Client: The target is a transcriptional regulator from Burkholderiaceae, possibly just one domain of it, and the binder is a nanobody.

Target sequence: MSAHELPDTFTSFDRLPGAAYVSIAVVALLYGCATPTVWRRVARGLIPPPRKFGASARWNVGVLREELAKRPQAEAVEA

Starting nanobody: QVQLQESGGGLVQAGGSLRLSCAASGNPYDLIVMGWYRQAPGKEREFVAAIAIGGGTLYADSVKGRFTISRDNAKNTVYLQMNSLKPEDTAVYYCASGFGSYWGQGTQVTVSS

This is the structural model for those sequences.
Amino acid sequence: MSAHELPDTFTSFDRLPGAAYVSIAVVALLYGCATPTVWRRVARGLIPPPRKFGASARWNVGVLREELAKRPQAEAVEA
Amino acid sequence: QVQLQESGGGLVQAGGSLRLSCAASGNPYDLIVMGWYRQAPGKEREFVAAIAIGGGTLYADSVKGRFTISRDNAKNTVYLQMNSLKPEDTAVYYCASGFGSYWGQGTQVTVSS
């Protein structure tokens, strides 16, 4: 993923189609954590799981949006 | 359905600091990622910084290391701390959500030499 694509995808997240998919880099930015922490939180049920596209894992925008919109506080819960 | 109100702009000497604030209200689905853009006279609006509800941040290269974006989710307010200001930072600064689908009215920042 190029640096140009990452800023655009992250900054426009609220307007992406709910059916779209994003990379782990975008998820890490959305949740304010490093990539290994994304996986740890997925394993503990704190971040929605990805779908596999071949060797790549991608996250559904609609599912992420629903989970993020429910958070009244940035993350207090540690995985 | 989103309302954004900026404050904190003004006139400051080069090397100085300002802190912008953006109070937001509206549908939480439209407030997941918020940010700041700026527009100088005769130029296109450009990205400055963004922050997600989970705390992740992203900065334009031109401001990295000098500006800090932060967010208070309890107050639904986003801040931009601008340090080491330069004349080229002079612009109207806009708070935005949804990649500019919602904008504030803008606040003028003027940096004199």

How does it sit?

Consultant: All structures and outcomes here are computed, not measured. Numbering is sequential along each chain, without antibody conventions. In CDR1, Tyr29, Ile32 and Val33 span target Phe10, Phe13 and the helix carrying Arg65. CDR2 lies against target Phe10, Leu29 and Leu30, while CDR3 meets target Thr11, Ser12 and Arg15.

Client: The first trial is I32T, where isoleucine packs against target Phe13, Arg65 and Leu68. Does it enhance binding?

Consultant: No, it reduces predicted binding, and no reliable pose emerges. Threonine is probably too small and polar for this greasy patch.

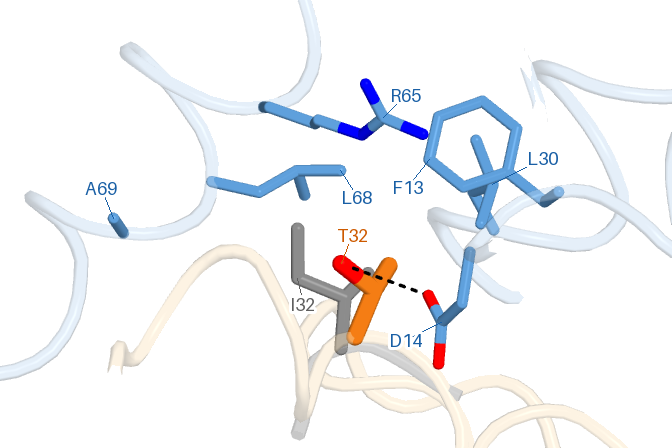
I32T near target Phe13, Arg65 and Leu68, with the old side chain gray, the new one orange and target residues blue. Dashes in these pictures mark polar contacts in a single prediction; a bond that most other predictions lack is treated as absent in the text.

Client: Pro28 in CDR1 grazes target Ala69, and Gly98 in CDR3 grazes target Asp14 and Arg15. Is P28M with G98W a gain-of-affinity pair?

Consultant: No, predicted affinity falls, and the pose is uncertain. Tryptophan may crowd the interface, or losing proline may loosen CDR1.

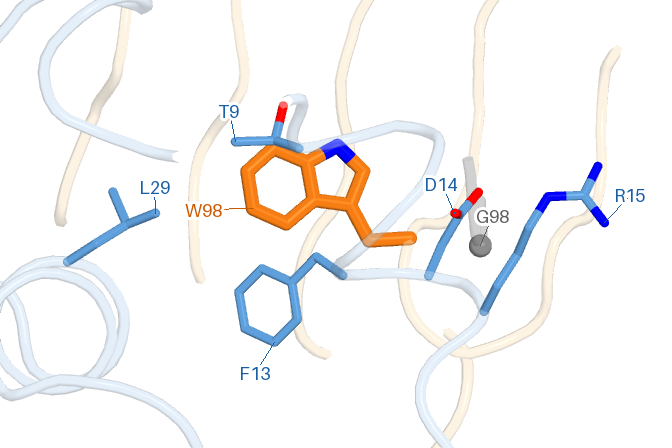
G98W near target Asp14 and Arg15.

Client: Tyr29 lies against target Arg65, Glu66 and Ala69, hydrogen-bonding to Glu66. Leu58 in CDR2 covers target Pro7 and Phe10. Does Y29F with L58N show enhanced affinity over the running best?

Consultant: No, it is predicted to be diminished, with no dependable pose. Losing either the hydroxyl or leucine's nonpolar surface could be responsible.

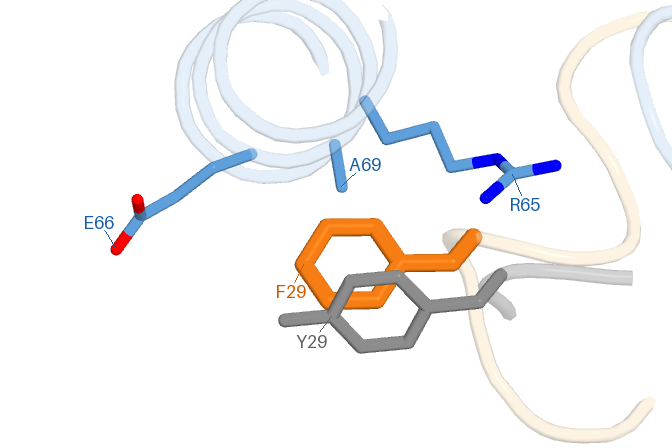
Y29F near target Arg65, Glu66 and Ala69.

Client: Gly56 in CDR2 makes a backbone hydrogen bond with target Leu29. Does G56M enhance binding?

Consultant: No, modelled binding weakens and the placement is unclear. Such a close backbone approach may need glycine's flexibility and small size.

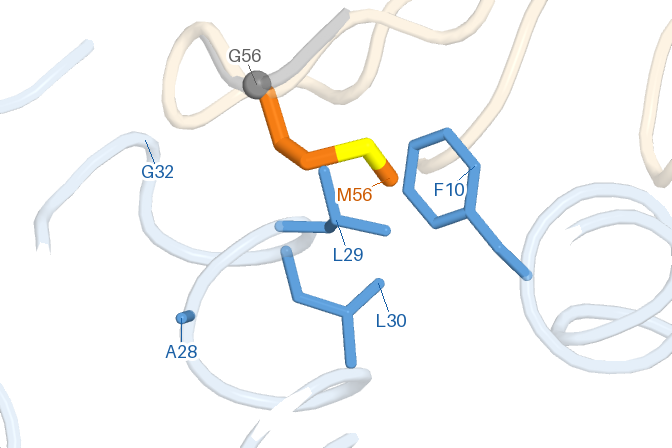
G56M near target Leu29 and Leu30.

Client: Phe99 in CDR3 rests on target Thr11 and Ser12. Is F99W a gain-of-affinity replacement?

Consultant: No, predicted affinity is about unchanged, so the starting design stays. Tryptophan keeps both contacts and hydrogen-bonds to target Thr11's backbone, apparently adding little.

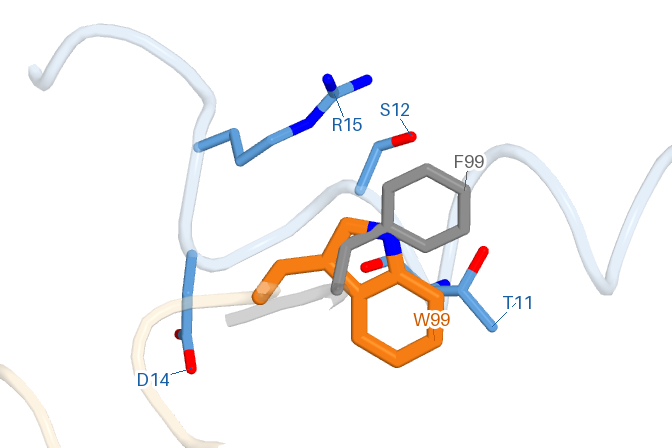
F99W near target Thr11 and Ser12.

Client: Ile32 meets target Phe13, Ala52 in CDR2 meets target Phe10 and Leu30, and Gly56 bonds to target Leu29. Does combining I32Y, A52M and G56W beat the running best?

Consultant: No, computed affinity is diminished, without a credible pose. Three larger side chains may overfill the interface.

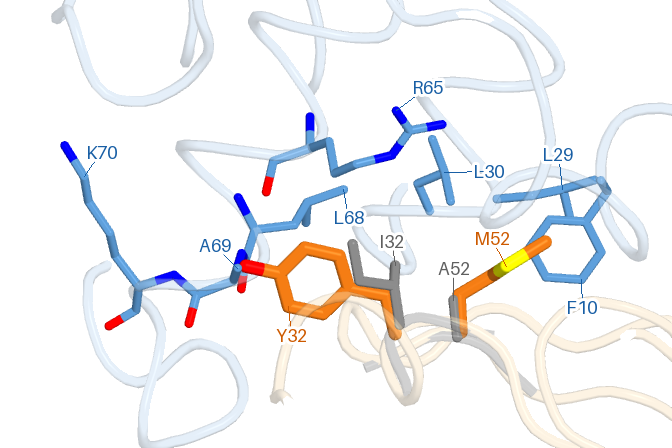
I32Y and A52M near target Phe10, Leu30 and Leu68.

Client: Does A52M with G56Y, at those same CDR2 contacts, enhance binding?

Consultant: No, it reduces predicted binding, and the pose is unresolved. Even with Ile32 intact, CDR2 seems short of room.

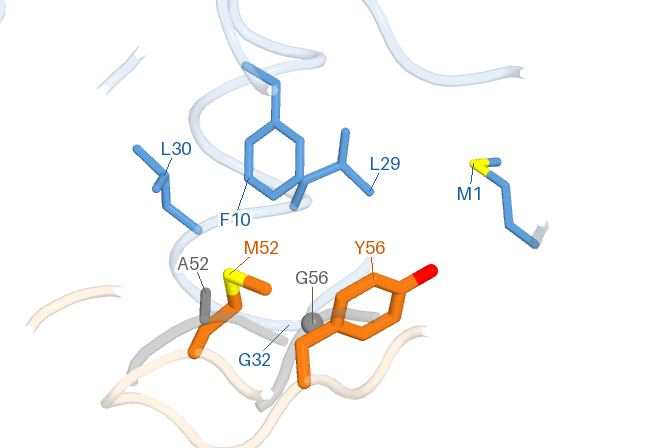
G56Y and A52M near target Phe10, Leu29 and Leu30.

Client: Next come I32R, facing target Phe13, and A52V and L58V, both facing target Phe10. Is that a gain in affinity?

Consultant: No, predicted affinity drops, with no trustworthy pose. Burying arginine's charge is plausibly costly, though either valine could contribute.

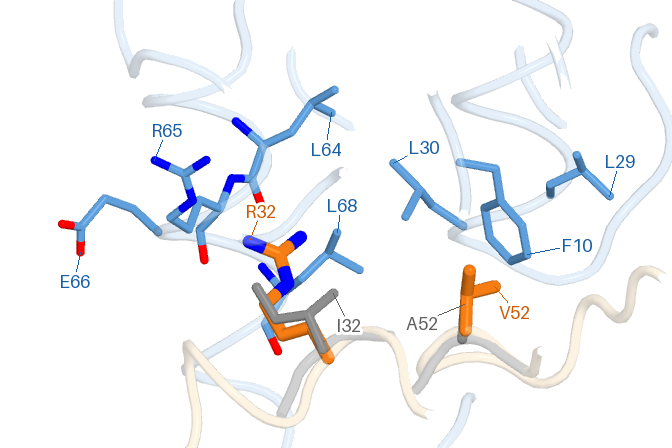
I32R and A52V near target Phe10, Leu30 and Arg65.

Client: Ile32 and Val33 both touch target Phe13, and Val33 also touches target Phe10. Does I32N with V33M improve on the running best?

Consultant: No, modelled affinity is lower and the pose doubtful. Asparagine may be too polar for these rings, or methionine too long.

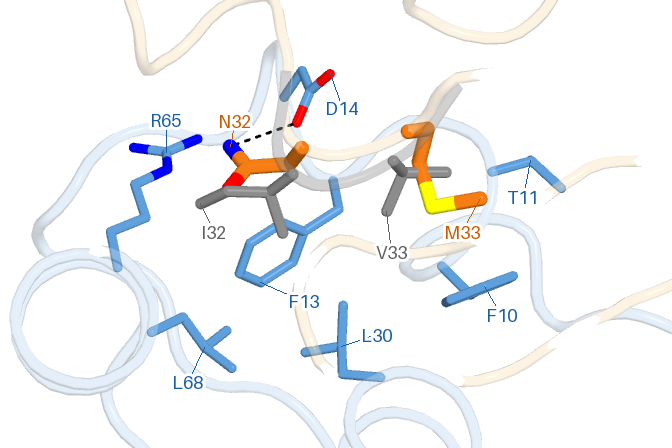
I32N and V33M near target Phe10 and Phe13.

Client: Does I32L alone, against target Phe13, Arg65 and Leu68, enhance binding?

Consultant: No, predicted binding weakens, and no clear pose forms. Leucine matches isoleucine in size and greasiness, so the branching pattern probably matters too.

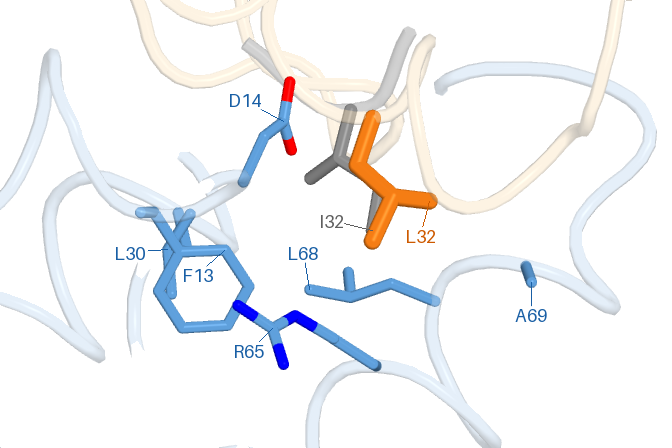
I32L near target Phe13, Arg65 and Leu68.

Client: Ile51 in CDR2 brushes target Phe10, while Leu58 covers target Pro7 and Phe10. Is I51P with L58K a gain-of-affinity pair?

Consultant: No, computed affinity declines, leaving no convincing pose. Proline could distort the strand entering CDR2, but the replacements aren't separated here.

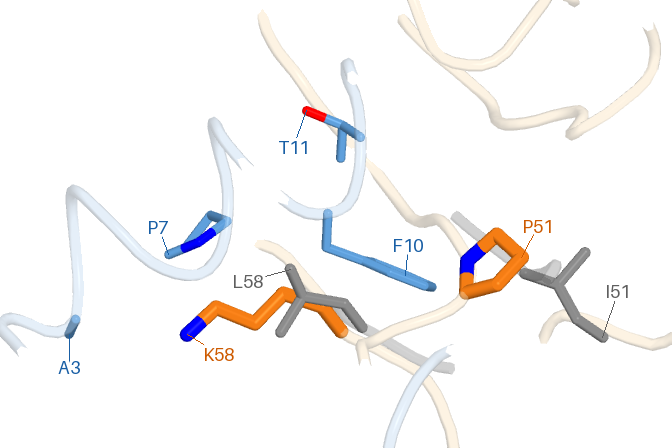
L58K and I51P near target Pro7 and Phe10.

Client: Gly54 in CDR2 makes a backbone hydrogen bond with target Leu30, Leu58 covers target Pro7 and Phe10, and Tyr102 in CDR3 has no lasting contact. Do G54A, L58K and Y102D together enhance affinity over the running best?

Consultant: Yes, predicted affinity is enhanced, and all three carry forward. Ala54 packs against target Tyr31. Lys58 still lies on target Phe10 and forms a salt bridge with target Asp8, while Asp102 forms one with target Arg15. Complementary charges probably help, though no replacement earns sole credit. Proline now looks the likelier problem in the previous trial.

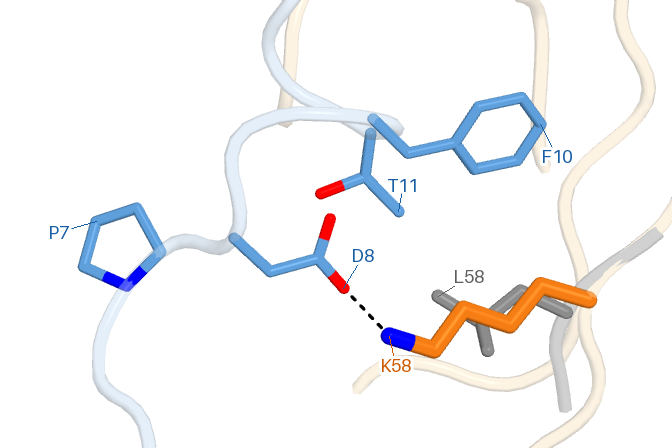
L58K near target Asp8 and Phe10.

Client: Ile32 keeps its packing here, and its backbone bonds to target Asp14. Does I32R alone enhance binding?

Consultant: No, it sharply reduces predicted binding, with no reliable pose. A long cation likely fits poorly between target Phe13, Leu68 and the positive Arg65.

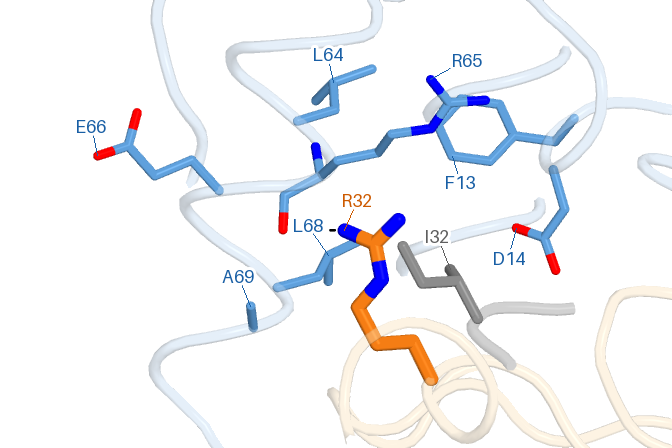
I32R near target Phe13, Arg65 and Leu68.

Client: Tyr29 lies along target Arg65, Glu66 and Ala69, and Ala52 against target Phe10 and Leu30. Is Y29R with A52K a gain in affinity?

Consultant: No, modelled affinity falls steeply and the placement is uncertain. Lysine may bury a charge, or arginine may repel target Arg65.

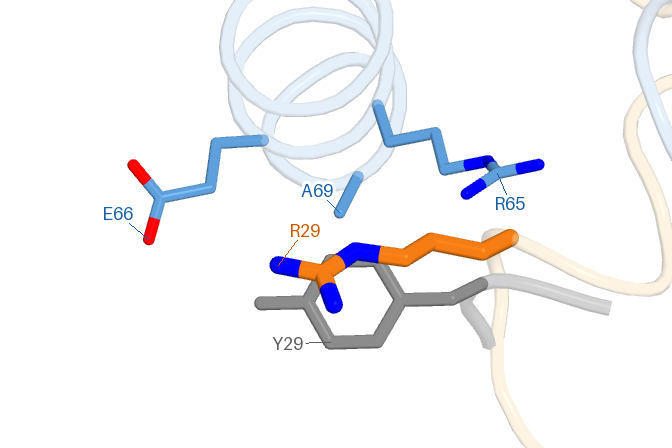
Y29R near target Arg65 and Glu66.

Client: Ser97 in CDR3 skims target Arg15. Phe99 now touches target Ser12 and shares a backbone hydrogen bond with target Thr11. Does S97Y with F99N outdo the running best?

Consultant: Yes, predicted affinity is enhanced, and both are kept. Tyr97 and Ile32 gain packing against target Asp14, and Asn99 touches target Ser12, although Tyr29 loses target Arg65 and Glu66. Better coverage around Asp14 may outweigh that loss, but neither replacement is isolated.

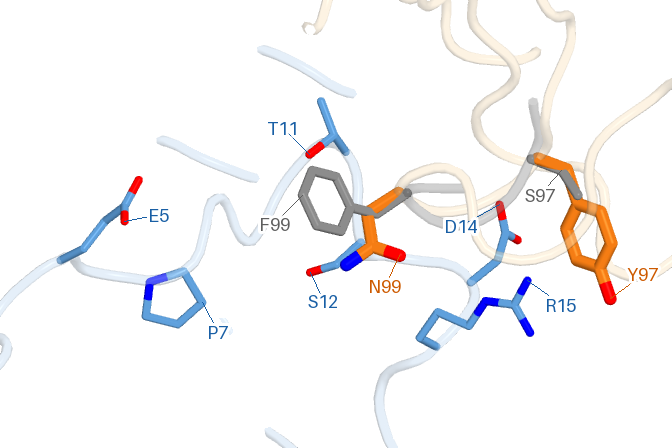
F99N and S97Y near target Ser12, Asp14 and Arg15.

Client: Ile32 meets target Phe13, Asp14 and Leu68, Gly55 in CDR2 grazes target Leu30 and Ala74, and Lys58 pairs with target Asp8. Does the I32S, G55F and K58W variant enhance binding?

Consultant: No, predicted binding is far weaker, without a dependable pose. Lost packing, a crowded loop and a missing salt bridge could each contribute.

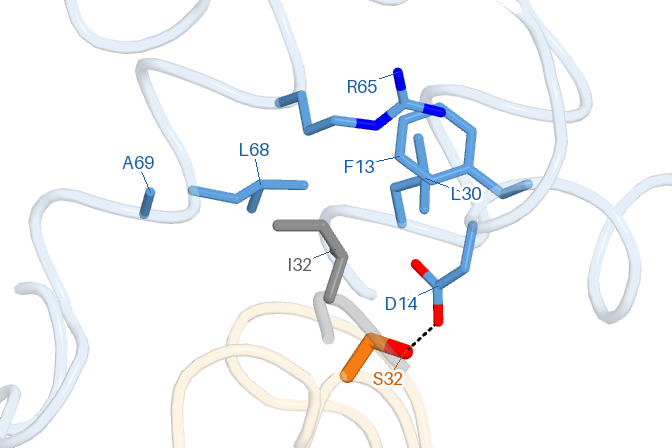
I32S near target Phe13, Asp14 and Leu68.

Client: Asp30 in CDR1 brushes target Asp14, and Gly98 skims target Thr11, Ser12, Asp14 and Arg15. Is D30N with G98L a gain-of-affinity pair?

Consultant: No, computed affinity drops greatly. Asn30 makes no lasting contact. Leu98 packs on target Thr11, Tyr29 on target Ala69 and Asn99 on target Arg15, but Asp102 loses its salt bridge. Leucine may shift CDR3, trading that charge pair for less useful contacts.

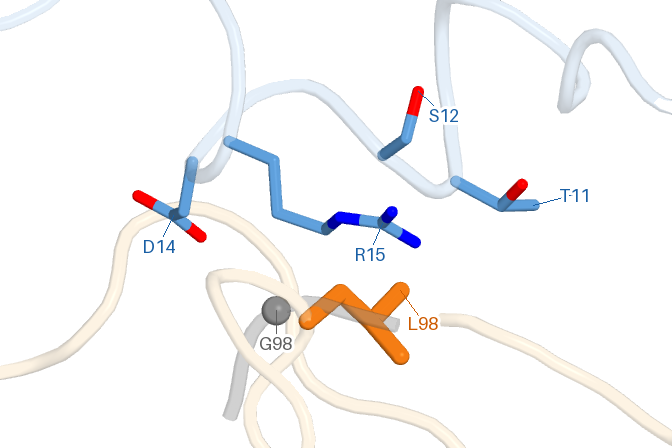
G98L near target Thr11 and Arg15.

Client: Asn99 touches only target Ser12. Does N99W show enhanced affinity over the running best?

Consultant: Yes, it is predicted to be enhanced, and it carries forward. Trp99 packs against target His4 and Pro7, with backbone hydrogen bonds to target Ser12 and Arg15. Val33 gains target Thr11, and Tyr29 gains target Ala69. The large ring probably helps by reaching the target's N-terminal loop. Earlier, tryptophan only matched phenylalanine, so its value may depend on its surroundings and on what it replaces.

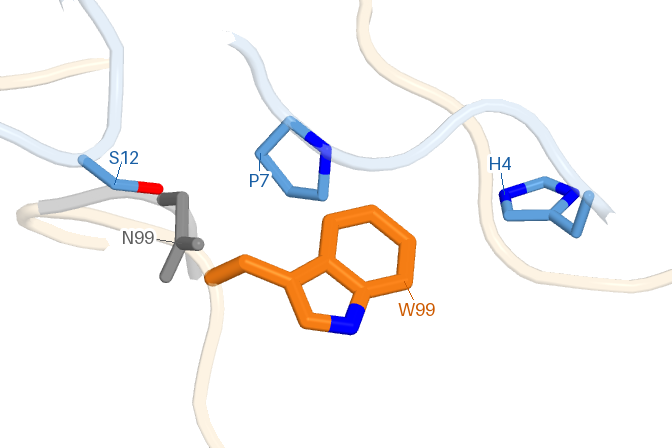
N99W near target His4, Pro7 and Ser12.

Client: Val33 packs against target Phe10, Thr11 and Phe13, its backbone bonding to target Asp14. Ala50 in CDR2 grazes target Phe10 and Thr11, and Gly98 skims target Thr11, Ser12 and Arg15. Does combining V33Y, A50W and G98D enhance binding?

Consultant: No, predicted binding is greatly reduced, with no credible pose. Two bulky rings may overfill the center, and CDR3 may need its glycine.

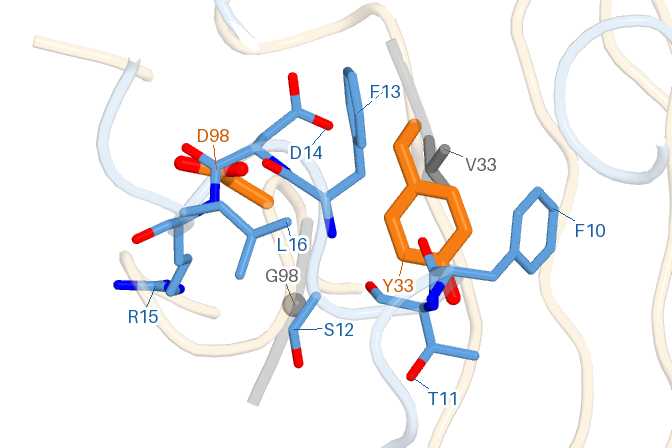
V33Y and G98D near target Phe10, Phe13 and Arg15.

Client: Which design is best overall?

Consultant: The one carrying G54A, L58K, S97Y, F99W and Y102D. It is predicted to bind far better than the start, though its modelled interface is only moderately certain.

Final nanobody: QVQLQESGGGLVQAGGSLRLSCAASGNPYDLIVMGWYRQAPGKEREFVAAIAIAGGTKYADSVKGRFTISRDNAKNTVYLQMNSLKPEDTAVYYCAYGWGSDWGQGTQVTVSS

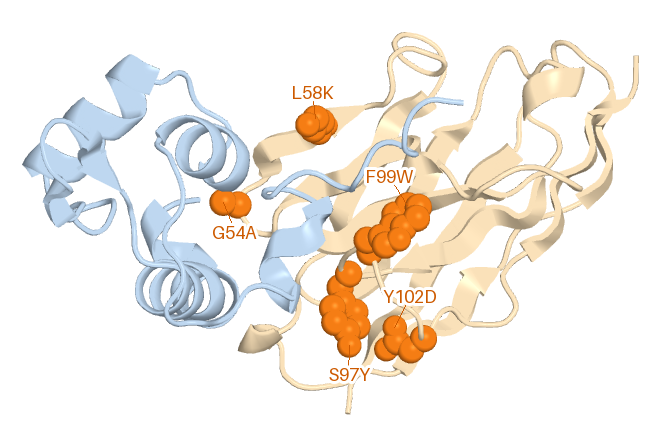
The final complex, with the target pale blue, the binder pale orange and side chains differing from the start as orange spheres.

Client: What does this target want from a binder?

Consultant: The predictions favor a compact nonpolar center, with binder Ile32, Val33, Ala52 and Ile53 covering target Phe10, Phe13, Leu30 and Leu68, and CDR1's backbone bonding to target Asp14. Around it they favor complementary charges, Lys58 for target Asp8 and Asp102 for target Arg15, along with aromatics: Tyr29 along target Arg65, Tyr97 over target Asp14 and Arg15, and Trp99 against target His4 and Pro7.

They disfavor replacing binder Ile32, even with leucine, or Gly56 with something large. Bulk or charge at binder positions 33, 50, 52 and 98 also looks risky, although those replacements only appear in combinations.